# Nanobody substitutions against a DUF4019 domain-containing protein

The nanobody covers a surface of helices, strands and loops on a DUF4019 domain-containing protein from a Gammaproteobacteria bacterium. Much of this surface is nonpolar, with polar and charged side chains along the helices.

Target sequence: MRQRRKLVSRRANRRAVWLVLLISSAACADDSEAVAAARDSVNAWLELIDTSQFSESLGRASPVLQNAITDKSWNQSLRRSRSPLGVVQSRKLLGAKFSEDLPGVPQGDYVIFGFASVFENQDNIIETVTAKKDADGIWRVAGYFIR

Starting nanobody: QVQLVESGGGLVQAGDSLRLSCAASGRTLSDYLMGWFRQALGKEREFVAVINWDTGSTYYTDSVKGRFTISRDNAKNTVYLQMNSLKPEDTAVYYCARGPVTSYFYFLRGIGVDYWGQGTQVTVSS

Here is the predicted structure of the unmutated complex.
Amino acid sequence: MRQRRKLVSRRANRRAVWLVLLISSAACADDSEAVAAARDSVNAWLELIDTSQFSESLGRASPVLQNAITDKSWNQSLRRSRSPLGVVQSRKLLGAKFSEDLPGVPQGDYVIFGFASVFENQDNIIETVTAKKDADGIWRVAGYFIR
Amino acid sequence: QVQLVESGGGLVQAGDSLRLSCAASGRTLSDYLMGWFRQALGKEREFVAVINWDTGSTYYTDSVKGRFTISRDNAKNTVYLQMNSLKPEDTAVYYCARGPVTSYFYFLRGIGVDYWGQGTQVTVSS
């Protein structure tokens, strides 16, 4: 079903169209709750990054991230990318996208956030933060990238 | 100040093997990902393979699993792509790429690549 388009007729007719609309609406509502919960976890996690608590940020991340990266490599990469920026001054959410299917990572529920961020030493940073709903139902950061 | 130099491309027949090399100049790669992408004529650049330099962990796009192997040589600061059982569909320009390990979940889409190589042509004839 995921093909997307008409889907076949699925009887885009009465039932298929209605079912798709209902599923999409329900998915949007669930996505909004998921996005809100994931955003809370991401914001708490970003405080660790903003205060240079990089080892703790890895320890509080999803197992998918913890298992992919060593603490040493994580710290080296973040010191290189974050230390020159100085103190964060503002962070504005640009958007969020729920996804169940990200290439190259375990299947599961993900939310990808984009932020426009201003730092003491640079005012045009885009931060991308991905959260995953882990097996215990808790959203944790699974990816972080600055550009 | 980093350069990625690919080599090893060429014209081969279906079923043949090739090994691509990518030599990275500059600092150590210990907190980086290294990978290969390819672009066929008229198509968008697509992910092929990645290796986490520190852990040695690898990941491949489905169409090359079991045929391609990415590896690294720490002493030479070089990443390799061993391509076996080549098919005409593997014809493309192959690009070496580097990105920080923090881009792990984004690298497959070319997001967080901080340096690209110039590319090397691989052509597989029927």
């Amino acid at each position: 079903m995921r093909q997307r388009r008409k889907l076949v007729s699925r009887r885009a007719n009465r039932r298929a169209v209605w079912l798709v609309l209902l599923i999409s609406s329900a998915a949007c509502a669930d996505d909004s709750e998921a996005v809100a919960a994931a955003r809370d976890s991401v914001n708490a996690w970003l405080e660790l990054i903003d205060t240079s608590q990089f080892s703790e940020s890895l320890g509080r991340a999803s197992p998918v991230l913890q298992n992919a990266i060593t603490d040493k490599s994580w710290n080296q990469s973040l010191r290189r990318s974050r230390s020159p920026l100085g103190v964060v001054q503002s962070r504005k959410l640009l958007g969020a996208k729920f996804s169940e299917d990200l290439p190259g990572v375990p299947q599961g529920d993900y939310v990808i956030f984009g932020f426009a961020s201003v730092f003491e030493n640079q005012d045009n940073i885009i931060e991308t933060v991905t959260a995953k709903k882990d097996a215990d139902g808790i959203w944790r950061v699974a990816g972080y990238f600055i550009r | 100040q980093v350069q990625l130099v690919e080599s090893g491309g060429g014209l081969v027949q279906a079923g043949d093997s090739l090994r691509l090399s990518c030599a990275a100049s500059g600092r150590t790669l210990s907190d980086y990902l290294m990978g290969w992408f390819r672009q066929a004529l008229g198509k968008e650049r697509e992910f092929v393979a990645v290796i986490n330099w520190d852990t040695g962990s690898t990941y491949y796009t489905d169409s090359v699993k079991g045929r391609f192997t990415i590896s690294r040589d720490n002493a030479k600061n070089t990443v390799y792509l061993q391509m076996n059982s080549l098919k005409p569909e593997d014809t493309a320009v192959y690009y070496c790429a580097r990105g920080p390990v923090t881009s792990y979940f984004y690298f497959l889409r070319g997001i967080g690549v901080d340096y690209w190589g110039q590319g090397t042509q691989v052509t597989v004839s029927s």

All structures and binding effects described here are predicted by computation, not measured in a laboratory. Residues are numbered sequentially along each chain, not by an antibody scheme. Each trial modifies the incumbent, the best design so far, and is compared with it.

## Trial 1: Y32K

What happens when lysine replaces Tyr32 in the binder's first antigen-binding loop, CDR1?

Result: Y32K scores below the incumbent and is dropped. Tyr32 lies against the target's Arg80 and hydrogen-bonds to it. Lysine gives up both interactions and brings a positive charge near that arginine, so repulsion probably contributes.

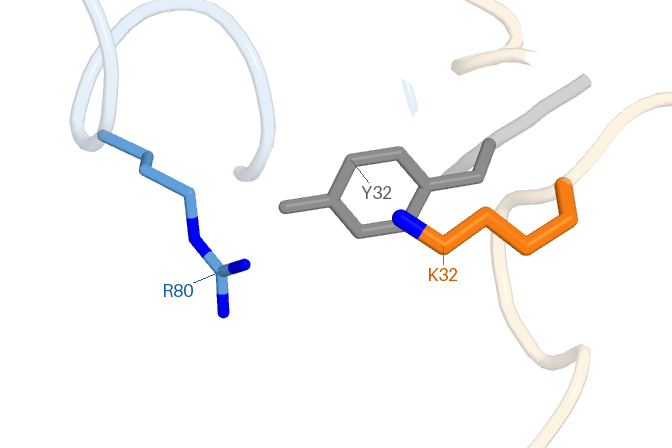
Y32K beside target Arg80, with the old side chain gray, the new one orange and the target blue. These views use one predicted model apiece and draw its polar contacts as dashes; only those that persist from model to model count as bonds in the text.

## Trial 2: L108F and G112E

How does CDR3 respond to phenylalanine at 108 and glutamate at 112?

Result: The calculation strongly disfavors the pair, and the incumbent stays. Leu108 rests on the target's Gly104, while Gly112 only grazes target Phe145. The variant cannot be placed reliably on the target, so its contacts cannot show whether bulk or charge is responsible.

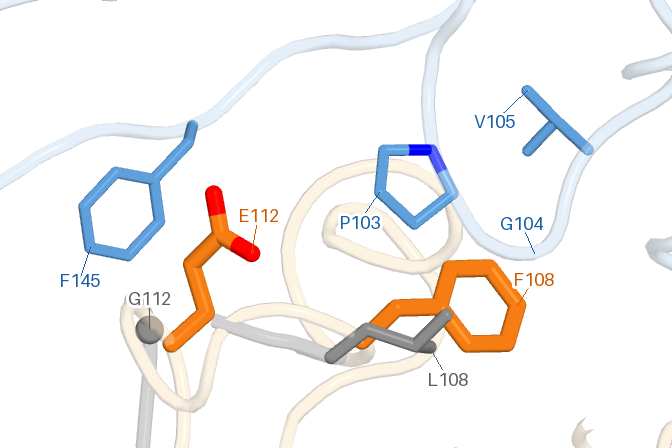
L108F and G112E with target Pro103, Gly104, Val105 and Phe145.

## Trial 3: T102F and Y104L

What if CDR3 gains a ring at 102 and gives one up at 104?

Result: This variant is predicted to bind more weakly and is set aside. Phe102 keeps threonine's contacts with target Trp74 and Leu78 and adds Ser77, Ser81, Tyr144 and Ile146. Leu104 touches target Ile69 as well as Ala68. However, the binder's Ser30 and Asn52 lose hydrogen bonds, which may offset the wider packing. Neither substitution can be blamed alone.

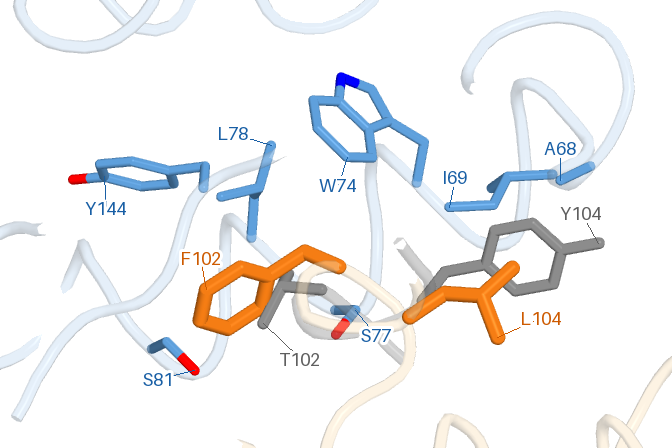
T102F and Y104L with target Ala68, Ile69, Trp74 and Leu78, the old binder overlaid on the new pose.

## Trial 4: Y104W

Does a larger aromatic side chain at CDR3 position 104 matter?

Result: Y104W scores about level with the incumbent, so tyrosine stays. Either ring rests on Ala68 in a target helix, suggesting that the extra area finds little more to cover.

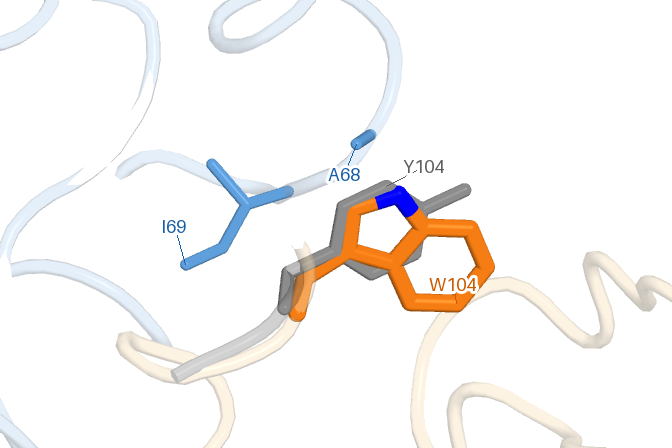
Y104W beside target Ala68 and Ile69.

## Trial 5: S30G

What follows from removing the side chain of Ser30 in CDR1?

Result: S30G is disfavored by the calculation and is not kept. The backbone of Ser30 hydrogen-bonds to target Ser73, whereas glycine makes no lasting contact. Its greater flexibility may let the loop drift.

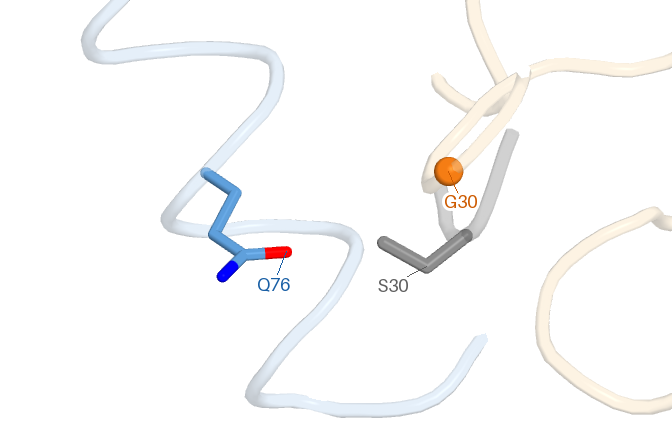
S30G near target Gln76.

## Trial 6: T102I and S103N

How do isoleucine and asparagine compare with these two small hydroxyl-bearing CDR3 residues?

Result: The pair is predicted to bind much more tightly and gives the new incumbent. Ile102 retains contact with target Trp74 and Leu78 and adds Ser77, while Asn103 sits against target Phe145 as serine does. Isoleucine keeps threonine's branched shape without the hydroxyl, which plausibly suits its nonpolar neighbors, but neither substitution is tested alone.

Elsewhere, the binder's Phe47 and Tyr59 gain contacts with target Gly104 and Pro106, respectively. In CDR1, Asp31 gains a hydrogen bond to target Ser73, while binder Ser30 and Tyr32 lose their hydrogen bonds.

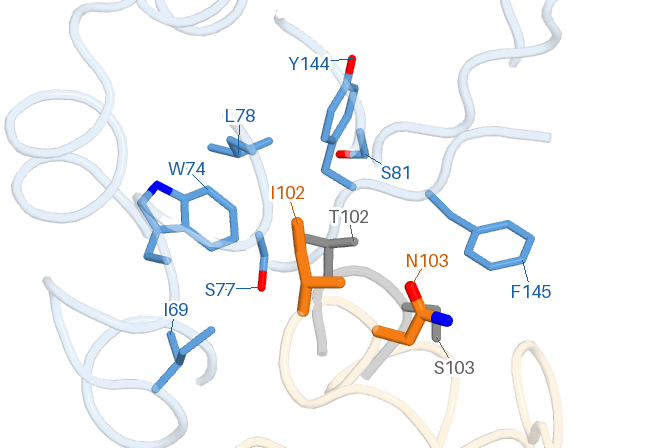
T102I and S103N among target Trp74, Ser77, Leu78 and Phe145.

## Trial 7: Y59M

What is the effect of a flexible methionine in place of Tyr59 in CDR2?

Result: Y59M scores below the incumbent, and tyrosine remains. Tyr59 leans on Pro106 in a target loop, but methionine finds no stable partner. Aromatic rings often pack well against proline, which may explain the difference.

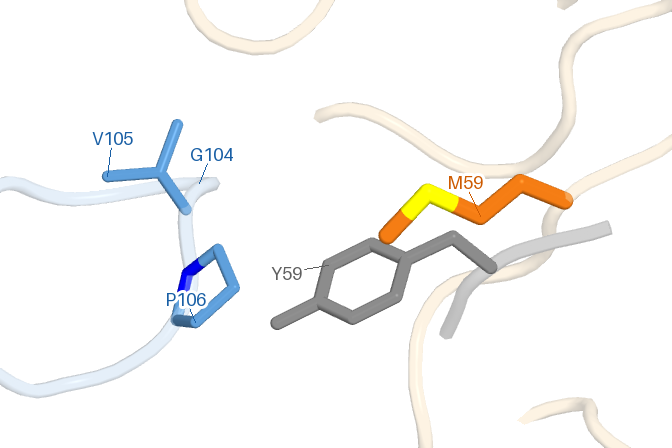
Y59M beside target Gly104, Val105 and Pro106.

## Trial 8: T55R and V101L

How does the design fare with longer side chains at 55 in CDR2 and 101 in CDR3?

Result: Weaker binding is predicted, and both substitutions are dropped. Thr55 only brushes target Thr70, whereas Arg55 hydrogen-bonds to the backbone of target Asn67. Leu101, like valine, touches target Ile69. These contacts do not explain the decline.

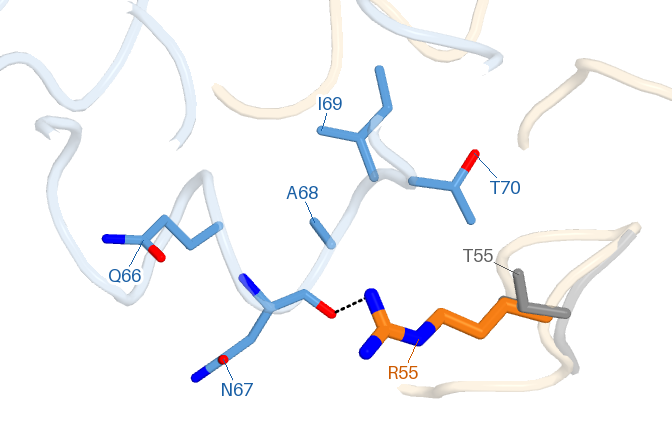
T55R near target Asn67, Ala68 and Thr70.

## Trial 9: T55S

What does removing a methyl group from Thr55 in CDR2 do?

Result: T55S scores above the incumbent and is carried forward with T102I and S103N. Serine, like threonine, hardly reaches target Thr70, but the binder's neighboring Asp54 now hydrogen-bonds to it. The smaller residue may let CDR2 settle, although other contacts come and go, leaving the cause uncertain.

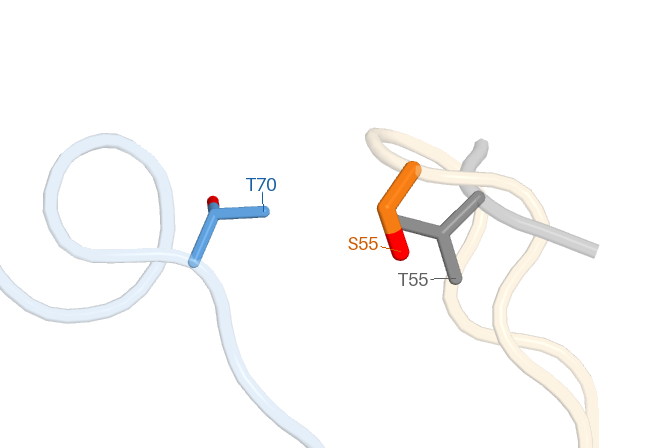
T55S beside target Thr70.

## Trial 10: Y59W and L108W

What happens with tryptophan at both 59 in CDR2 and 108 in CDR3?

Result: The pair scores far below the incumbent and is discarded. Position 59 trades target Pro106 for Ala68. Position 108 loses its packing against target Val105 and merely skims Gly104. Both changes seem to loosen the hold on the same target loop, though their shares cannot be separated.

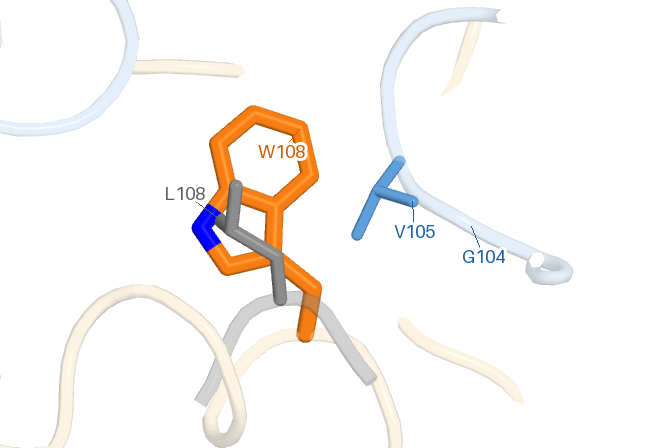
L108W beside target Gly104 and Val105.

## Trial 11: I102Y

How does tyrosine compare with isoleucine at CDR3 position 102?

Result: Predicted binding is essentially unchanged, and isoleucine stays. Both residues touch target Ser77, Leu78 and Tyr144 and hydrogen-bond to Ser77 through their backbone. Tyrosine also reaches target Trp74, Ser81 and Ile146, so the site appears to accommodate a ring without rewarding it.

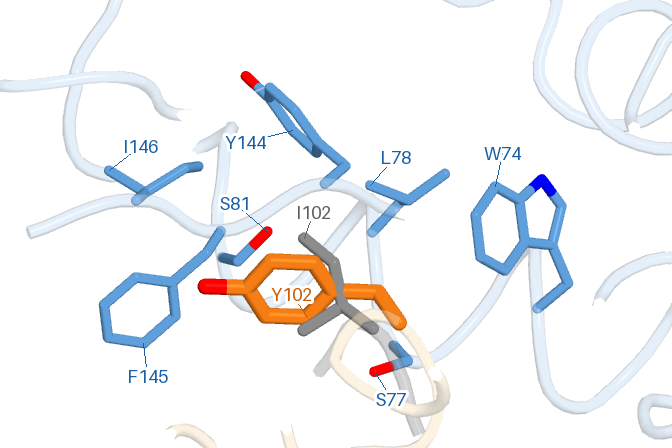
I102Y among target Trp74, Ser77, Leu78, Tyr144 and Ile146.

## Trial 12: P100N

What if asparagine replaces Pro100 in CDR3?

Result: The calculation disfavors P100N, so proline is retained. Neither residue does more than graze the target helix around Ser77. Yet binder Val101 loses contact with target Trp74 and Ser77, and binder Ile102 loses its backbone hydrogen bond. Proline's rigidity probably helps position these neighbors.

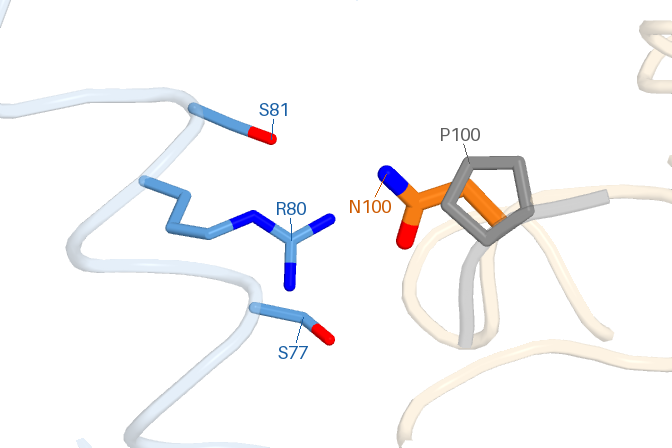
P100N near target Ser77, Arg80 and Ser81.

## Trial 13: D31G and Y59V

What comes of smaller residues at 31 in CDR1 and 59 in CDR2?

Result: The variant is predicted to bind far more weakly and is dropped. Asp31 lies against target Ser73 and Gln76 and forms a salt bridge with Arg80, while glycine scarcely reaches them. Val59 loses tyrosine's contact with target Pro106. Both losses may contribute.

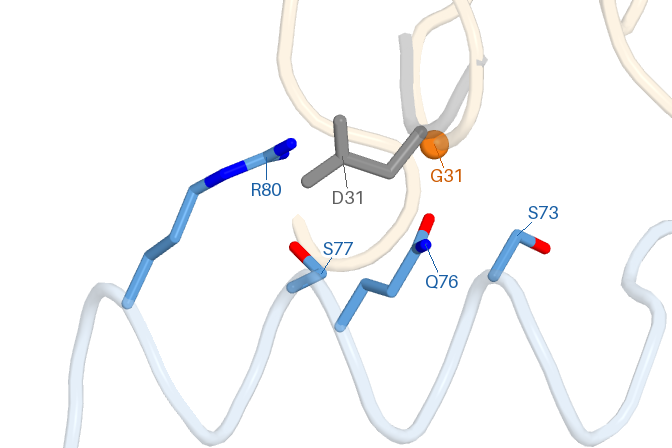
D31G with target Ser73, Gln76, Ser77 and Arg80.

## Trial 14: L108Y

What does an aromatic substitution at CDR3 position 108 do by itself?

Result: L108Y scores far below the incumbent, which stands. Leu108 fits against target Val105, whereas tyrosine makes only glancing contact with Gly104 and Val105. Binder Tyr59 also loses target Pro106. A ring may fit poorly beside this loop, consistent with the paired phenylalanine and tryptophan trials.

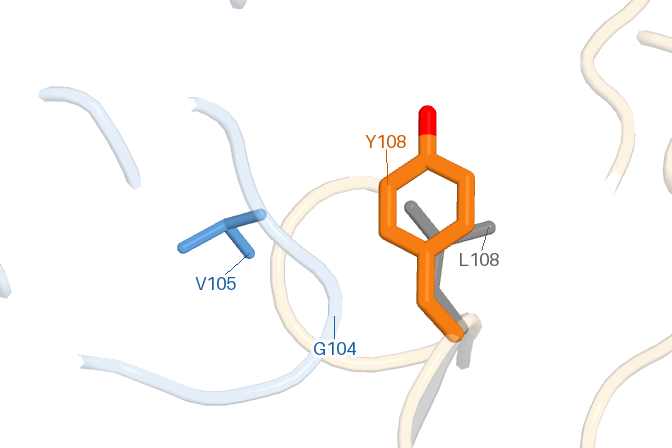
L108Y beside target Gly104 and Val105, the old binder overlaid on the new pose.

## Trial 15: Y104S and I111D

How does CDR3 fare with serine at 104 and aspartate at 111?

Result: This pair is heavily disfavored by the calculation and is not adopted. Tyr104 covers target Leu65, Ala68 and Ile69, and binder Ile111 meets target Phe145. Small polar or charged groups probably suit these nonpolar patches poorly, but the variant's placement is too uncertain to reveal its contacts.

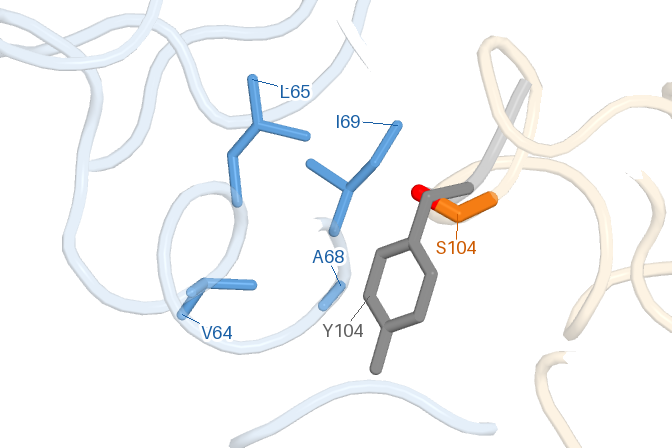
Y104S with target Val64, Leu65, Ala68 and Ile69.

## Trial 16: F105I

What changes when Phe105 in CDR3 becomes another hydrophobic residue, isoleucine?

Result: F105I is predicted to bind more weakly, so phenylalanine stays. Its ring touches target Leu102, Val105, Tyr110, Thr130, Ala142 and Gly143. Isoleucine keeps only Val105, Tyr110 and Ala142, suggesting that it underfills the site.

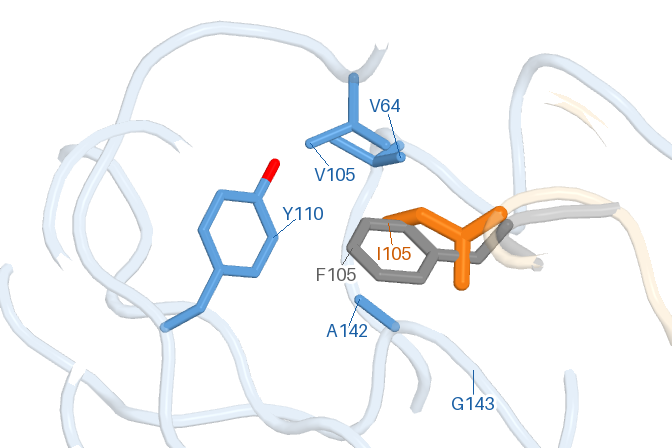
F105I with target Val105, Tyr110, Ala142 and Gly143, the old binder overlaid on the new pose.

## What this target wants from a binder

The best design carries T55S, T102I and S103N. It scores far above the starting nanobody, and its interface is predicted with confidence.

Final sequence: QVQLVESGGGLVQAGDSLRLSCAASGRTLSDYLMGWFRQALGKEREFVAVINWDSGSTYYTDSVKGRFTISRDNAKNTVYLQMNSLKPEDTAVYYCARGPVINYFYFLRGIGVDYWGQGTQVTVSS

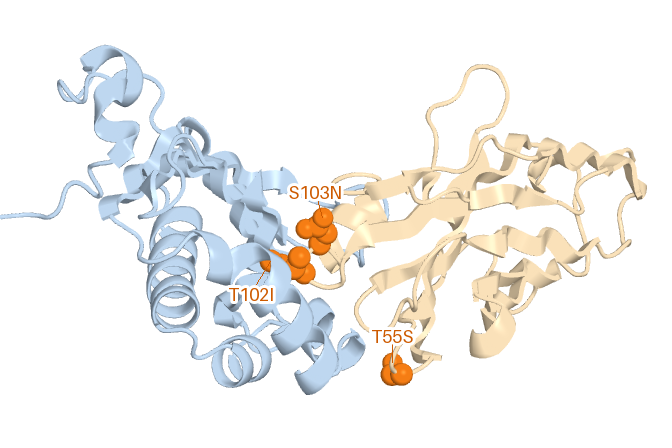
The final complex, with the target pale blue, the binder pale orange and the substituted side chains as orange spheres.

The predictions favor a largely hydrophobic CDR3 spanning the target's helices and strands. They favor phenylalanine at 105, accept tyrosine or tryptophan at 104, and accept isoleucine or tyrosine at 102 alongside Asn103, with Pro100 probably shaping the loop. The binder's Val101, Tyr106 and Ile111 add further packing, and Tyr106 hydrogen-bonds to target Thr130, though no trial isolates these positions.

Around this core, the calculation favors binder Tyr59 and Leu108 against the target's Pro106 and Val105, and a small serine at 55. The best design also keeps acidic Asp31 opposite target Arg80.

The predictions argue against rings at binder position 108, lysine at 32, glycine at 30, and the combination of serine at 104 with aspartate at 111. Wider contact alone does not ensure tighter predicted binding, and residues that hardly meet the target can still matter.